# Shaping a minibinder against an RCK N-terminal domain

Our target is an RCK N-terminal domain-containing protein from Haladaptatus, possibly just one domain of it: MSQPWKDTINDARQTGNPDTCIIGGDYVGHEIANRLVNKGVSVALVDTMPPSDPPPELTVHCGASLGLTELRRVNIHEGTTILSVCPEDGVNLLMAQLARTQFGVDRVIARVNDPRRVTAFKDLNIETVDAAAALGRLITERW

Our starting design is a 75-residue minibinder: SRRERLREGVEILESAVGEEDPEELPGDYEFEDDDDAFAVALAFTARLFPELRDSVERLAEERDPELAEVLREAR

Backbone model:
Amino acid sequence: MSQPWKDTINDARQTGNPDTCIIGGDYVGHEIANRLVNKGVSVALVDTMPPSDPPPELTVHCGASLGLTELRRVNIHEGTTILSVCPEDGVNLLMAQLARTQFGVDRVIARVNDPRRVTAFKDLNIETVDAAAALGRLITERW
Amino acid sequence: SRRERLREGVEILESAVGEEDPEELPGDYEFEDDDDAFAVALAFTARLFPELRDSVERLAEERDPELAEVLREAR
């Protein structure tokens, strides 16, 4: 029988594809990147605001704007999880759809900033994090 | 008009997706209004995923009548 572990090792060494690509989010994106890198996840971060002291394992792609040019430099593939975490819901939806159509990505987790839009994202088969609900829960836990 | 802005946004996205190596991409297209950007993203979804078209049209009819009109015109 073949040696499946050899095939896996060769893919990782030759492709350099990330496990996760984080799109936008400024300080929120930086925090997610740091947490995932600390867990040993292969992470690419695409944003317009670069982190000031990124861990050396973090791949950072900074451009003047978010778009397909920046995403193509990341080597996203269908096994990459996309975290679309901008403060603008339309950008998050657009990035999710671009990732799915252009790179065949199966999994996108989108930050949803306006809770009235959560059902729209879910109806489109996009995993969501309701930012207002999450932050409201954490703050009231301290009250 | 808002309808004209929405049609233009959808055209830009469709053009960018069709190009193999575009310089200006949908992420570079900035809307003044976050609701406009979201509407264009919904229209884009309906064009790329026919199985989601009914869901997008339903959302538009309930929440964004101008988008619903743009979607009907695009058929």

The site is largely helical. The target's G90, L93, L94 and L98 form a mostly nonpolar stretch, with D89 and R117 toward one end and Q97, R100 and T101 toward the other. The binder lays its second helix along this stretch, flanked by its other helices and loops.

Nothing here is measured at the bench: the structures and all effects on binding are a model's predictions. Each variant is built on the best design so far, the incumbent, and compared with it.

## 1. F38L

After F38L, predicted binding deteriorates sharply. In the incumbent's second helix, F38 lies against the target's D89, G90, L93, R117 and F121. With leucine, the model cannot place the binder reliably. Leucine is still hydrophobic, so we can infer that this patch needs the breadth of a flat ring.

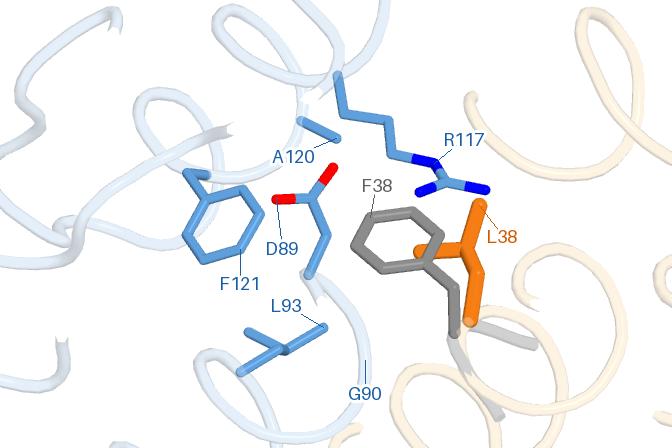
F38L, laid onto the earlier design's pose near the target's G90, L93, R117 and F121, with the old side chain gray, the new one orange and target residues blue. These views use one predicted model apiece and draw its polar contacts as dashes; the discussion ignores those that don't recur across predictions.

## 2. A41W

With A41W, computed binding comes out far weaker than for the incumbent. One helical turn along, the binder's A41 rests its methyl group on the target's L93 and L94. Tryptophan leaves us without a trustworthy arrangement of the complex, probably because there is no room for it where the helices meet.

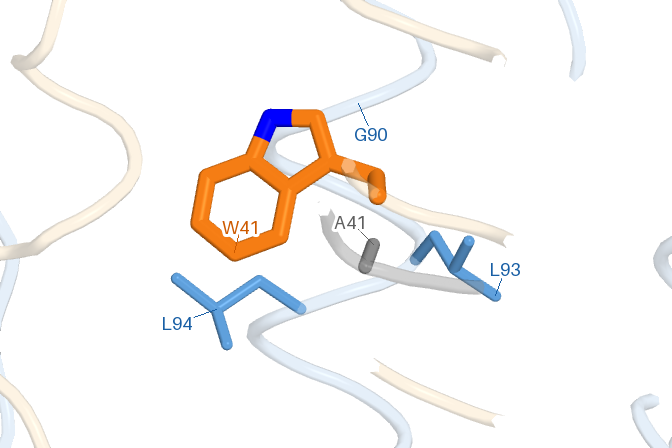
A41W beside the target's G90, L93 and L94.

## 3. L25M/A41V

With L25M/A41V in place, the target is predicted to be engaged much worse. The binder's loop residue L25 normally covers the target's G67, L68 and T69, and this variant has no dependable docking. Valine could crowd position 41, or methionine could fit the loop's patch poorly; we cannot separate the effects.

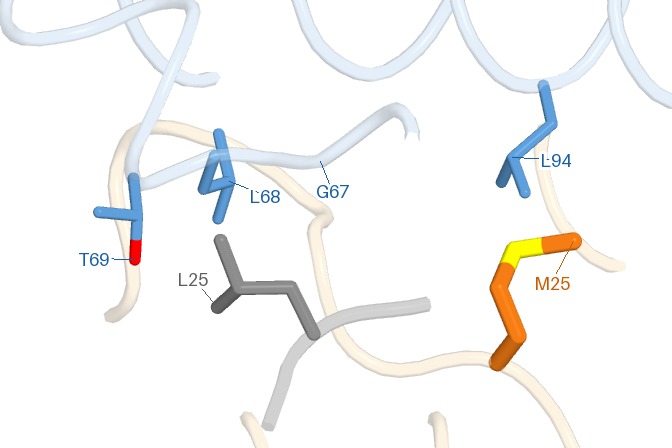
L25M, laid onto the earlier design's pose, with the target's G67, L68, T69 and L94.

## 4. F44Y

Modelled binding deteriorates after F44Y. On the second helix, F44 sits against the target's L94 and L98. Tyrosine keeps both and also reaches the target's Q97, so lost contacts don't explain the result. Perhaps its hydroxyl pays to shed water without finding a hydrogen-bond partner.

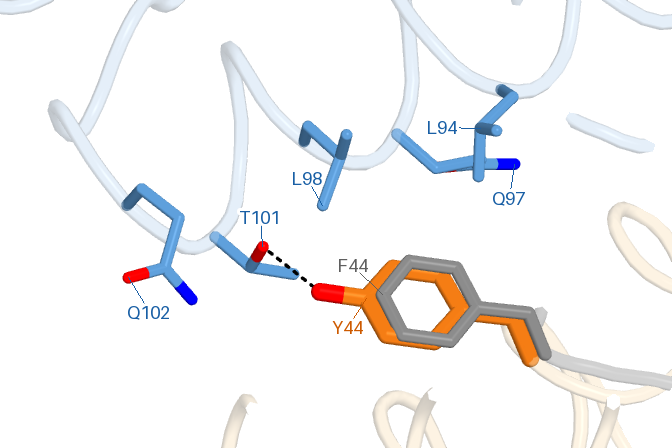
F44Y among the target's L94, Q97, L98 and T101.

## 5. D34G

With D34G, binding is expected to be weaker than for the incumbent. Near the start of the second helix, D34 makes a salt bridge to the target's R117, although it also lies near the like-charged D89. Glycine removes both interactions, and the binder's placement becomes uncertain. The carboxylate seems worth more than any repulsion it brings, though glycine may also loosen the helix.

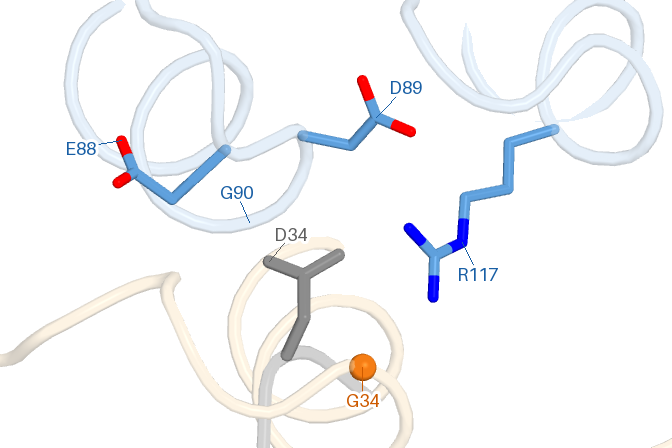
D34G, laid onto the earlier design's pose, near the target's E88, D89, G90 and R117.

## 6. V56S

With V56S in place, the model has the target engaged less well. V56, in the binder's third helix, only grazes the target's L124, and serine does the same. The contacts offer no explanation; valine might help hold the binder's own helices together.

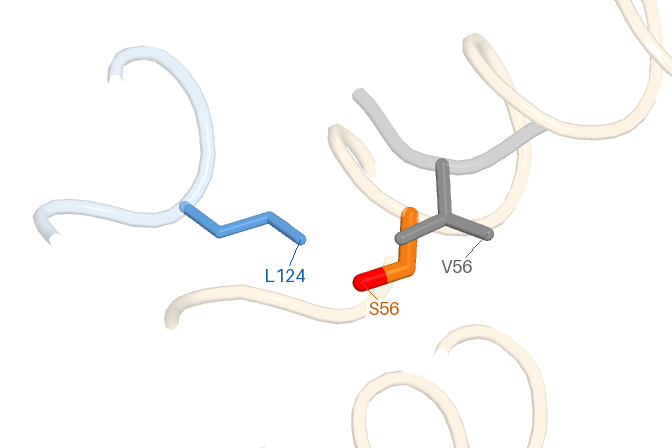
V56S near the target's L124.

## 7. F49L

Predicted binding improves after F49L. In the loop following the second helix, F49 leans on the target's Q97, R100 and T101, whereas leucine keeps only T101. The binder's D28 also leaves the target's S65, and its T45 leaves L124. Those losses don't account for a gain, but a smaller side chain may settle more easily at this polar edge. We carry F49L forward.

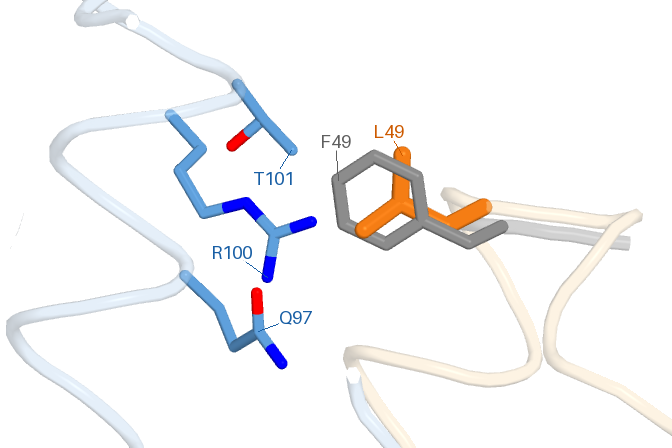
F49L beside the target's Q97, R100 and T101.

## 8. L49T

With L49T, computed binding comes out about equal to the incumbent's. Where leucine rests on the target's T101, threonine just brushes Q97 and T101, while the binder's F38 picks up the target's A120. Close packing at position 49 therefore looks dispensable. Leucine stays.

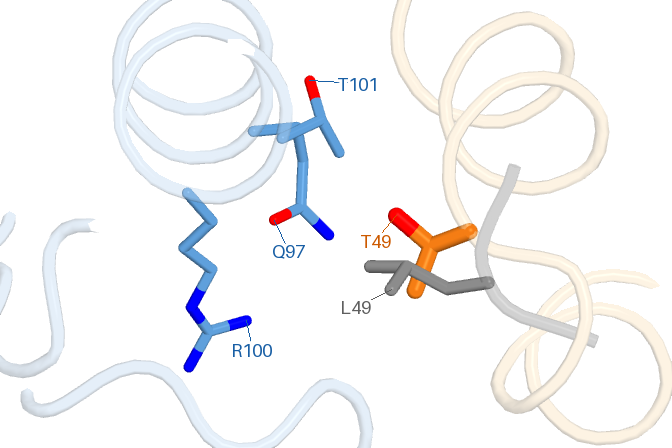
L49T with the target's Q97, R100 and T101.

## 9. D34H/A41S

With D34H/A41S in place, the target is predicted to be engaged worse. In the current incumbent, D34 touches the target's E88 and hydrogen-bonds to the backbone of D89 and G90, besides pairing with R117. Histidine retains only a glancing contact with R117.

The binder's S41 keeps the target's L93, loses L94 and hydrogen-bonds to the G90 backbone. That new bond does not rescue the variant, and either swap could be responsible for the decline.

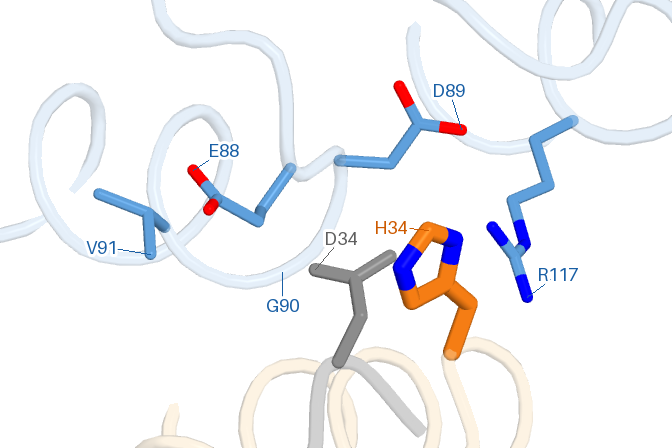
D34H near the target's E88, D89, G90 and R117.

## 10. P26R/F44R

Modelled binding deteriorates greatly after P26R/F44R. The binder's loop residue P26 lies on the target's L68 and L98, and its F44 now lies on Q97 and L98. The arginines meet V91 and L94, respectively, as the whole binder shifts. Its T45 loses a hydrogen bond to the target's Q97, and its D34 loses one to the D89 backbone. Charged groups plausibly suit this leucine-rich surface badly, but neither swap is isolated.

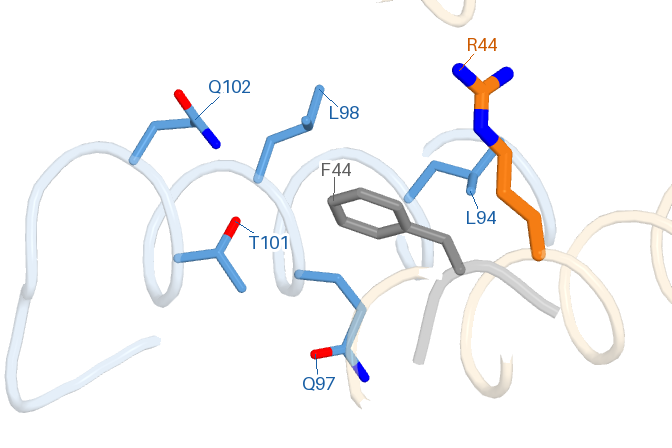
F44R among the target's L94, Q97, L98 and T101.

## 11. A41M

With A41M, predicted binding comes out weaker than for the incumbent. Methionine trades alanine's contact with the target's L93 for G90 while keeping L94, and the binder moves. Its D34 loses the hydrogen bond to the target's D89 backbone and gains a backbone one with R117, and both D34 and D35 approach the target's negative D114. Even a flexible hydrophobic chain appears too bulky at position 41.

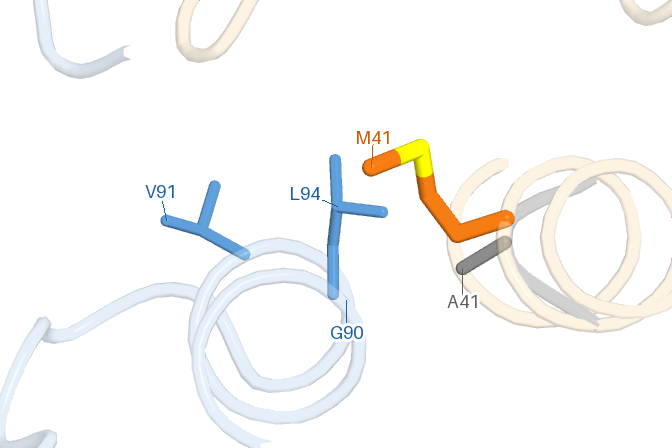
A41M near the target's G90, V91 and L94, with the old binder laid onto the new pose.

## 12. D34Y/A37H

With D34Y/A37H in place, the computed engagement of the target is far worse. Tyrosine keeps the target's E88 but gives up the salt bridge and backbone hydrogen bonds. One turn along, the binder's A37 sits on the target's G90, which histidine scarcely reaches. Losing aspartate is a likely contributor, given D34G, but histidine's share is unknown.

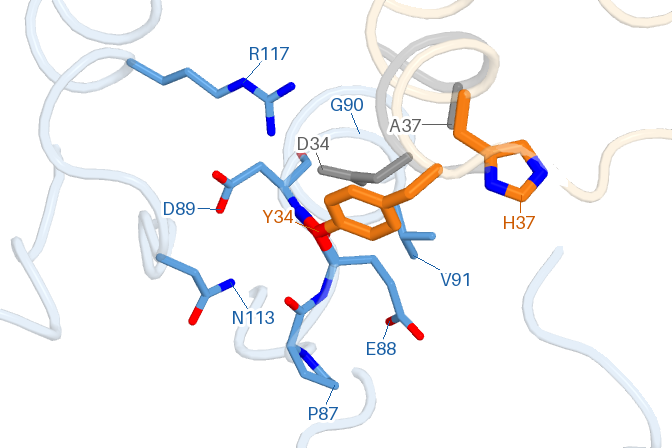
D34Y/A37H beside the target's E88, D89, G90, V91 and R117.

## 13. D34R

Predicted binding deteriorates after D34R. We might expect a positive charge to suit the target's E88 and D89, yet arginine pairs with neither and merely skims R117. The binder's L25 gains the target's M95 and L98, but its F38 loses G90 and its A41 loses L94. Every replacement at position 34 so far suggests the same need: a short acid that can accept backbone hydrogen bonds and pair with R117.

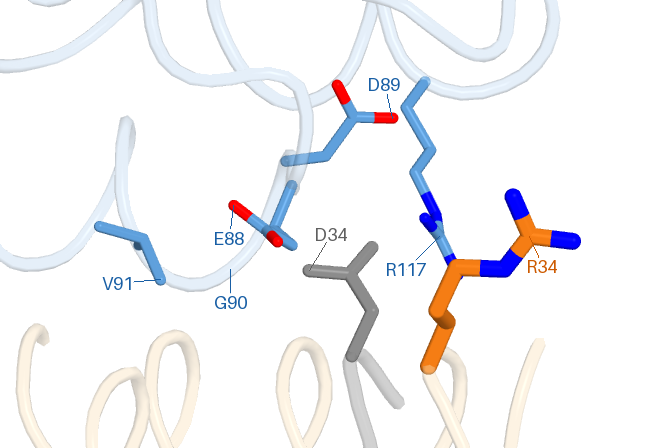
D34R near the target's E88, D89, G90 and R117.

## 14. L52Y

With L52Y, modelled binding comes out stronger than for the incumbent. In the third helix, L52 touches only the target's L124. Tyrosine keeps that contact, extends to R100 and N125, and hydrogen-bonds to both. Elsewhere, the binder's F38 gains the target's A120, and its E20 gains a backbone hydrogen bond with R72.

Compare F44Y: here the hydroxyl has polar partners while the ring covers a leucine, which probably explains the difference. We carry L52Y forward.

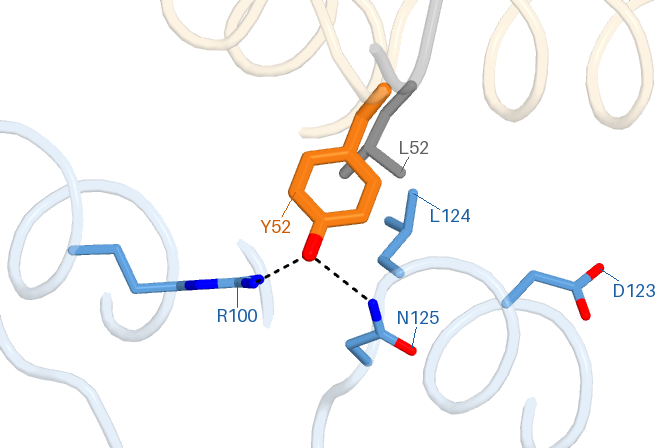
L52Y among the target's R100, D123, L124 and N125.

## 15. R63L

With R63L in place, the target is predicted to be engaged as well as by the incumbent. Farther along the third helix, R63 hydrogen-bonds to the target's T119 and the backbone of R116, while leucine only brushes A120. These bonds may be worth little because water competes for them, or new packing by the binder's L25 and L59 may compensate. Arginine stays.

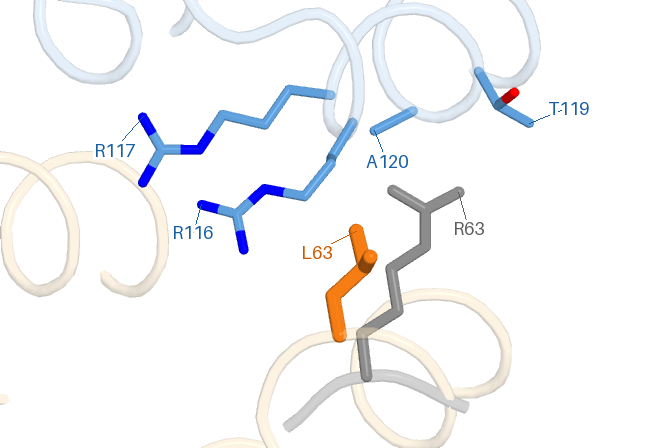
R63L near the target's R116, R117, T119 and A120.

## 16. E19D

Computed binding remains comparable after E19D. In the loop after the first helix, E19 makes a backbone hydrogen bond with the target's R72, which aspartate hardly touches. The binder's E20 also loses its bond to R72, and its L25 slips off the target's G67 and L68. This loop's exact contacts appear adjustable. Glutamate stays.

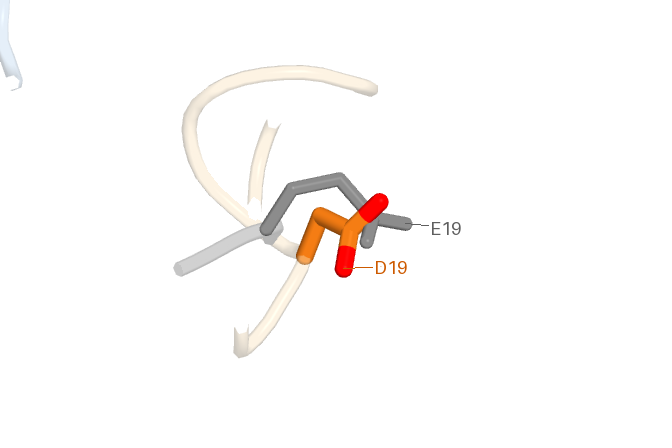
E19D, with no target residue close enough to be drawn.

## 17. L49D

With L49D, predicted binding comes out weaker than for the incumbent. Aspartate gives up leucine's contact with the target's T101, grazes Q97 and makes no salt bridge to R100. The binder's V17 and A37 also lose the target's Q102 and G90, respectively. Since threonine is tolerated here, the likely trouble is an unpaired charge rather than polarity or small size.

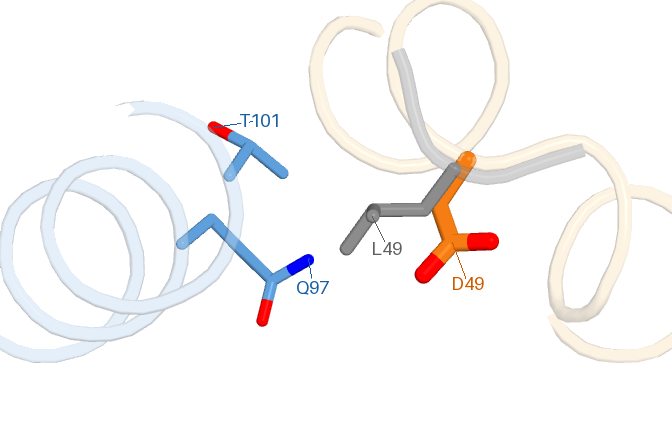
L49D beside the target's Q97 and T101.

## 18. A37V/L48A

With A37V/L48A in place, the model has the target engaged better than by the incumbent. Valine extends position 37's contact from the target's G90 to V91 and L94. At the far end of the second helix, alanine still reaches the target's T101, as L48 does, and the binder's F44 now reaches it too. The binder's D34 gains a hydrogen bond to the target's V91 backbone and eases away from D89's charge.

Filling a hydrophobic gap at one end and trimming bulk at the other could both help, so we carry the pair forward without crediting either alone.

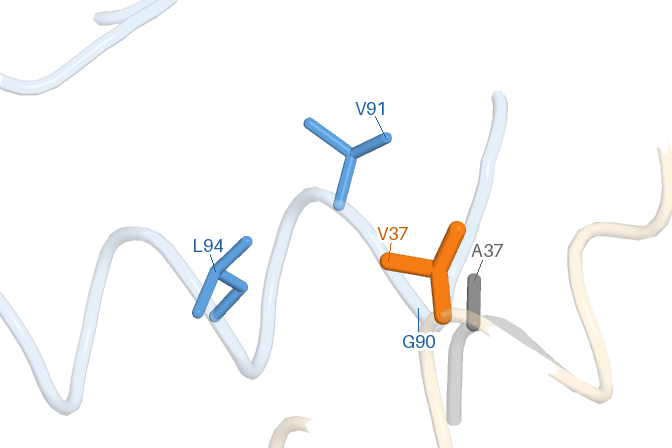
A37V against the target's G90, V91 and L94.

## What this target wants

The best design overall carries A37V/L48A/F49L/L52Y. It has a confidently modelled interface and is predicted to bind far better than the starting design.

Here is its sequence: SRRERLREGVEILESAVGEEDPEELPGDYEFEDDDDVFAVALAFTARALPEYRDSVERLAEERDPELAEVLREAR

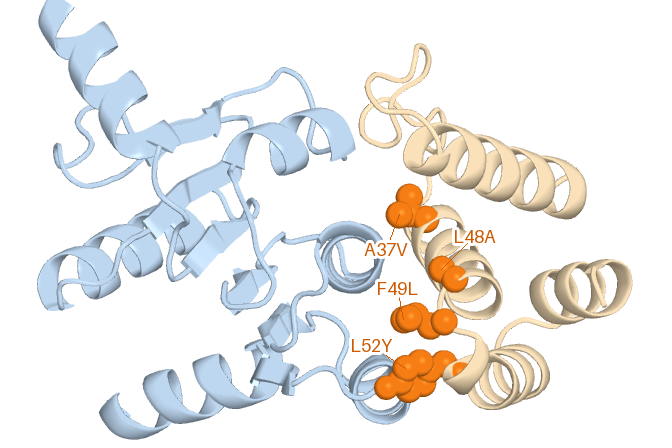
The final complex, with the target pale blue, the binder pale orange and the side chains that differ from the start shown as orange spheres.

The predictions favor an interface carried by the binder's second helix. They call for aspartate at 34, bonding to the target's D89–V91 backbone and R117, phenylalanine at 38 over G90 and L93, alanine at 41 against L93 and L94, and phenylalanine at 44 beside L98. Valine at 37 and alanine at 48 are favored as a pair.

Toward the polar edge, they favor a modest, uncharged side chain at binder position 49, and a tyrosine at 52 that covers the target's L124 while bonding to R100 and N125. Binder positions 19 and 63 each tolerate the swap tried, whereas 56 prefers valine to serine.

They argue against bulk at 41, losing the ring at 38 or the acid at 34, a negative charge at 49, and polar or charged groups left without partners on the target's leucine-rich face.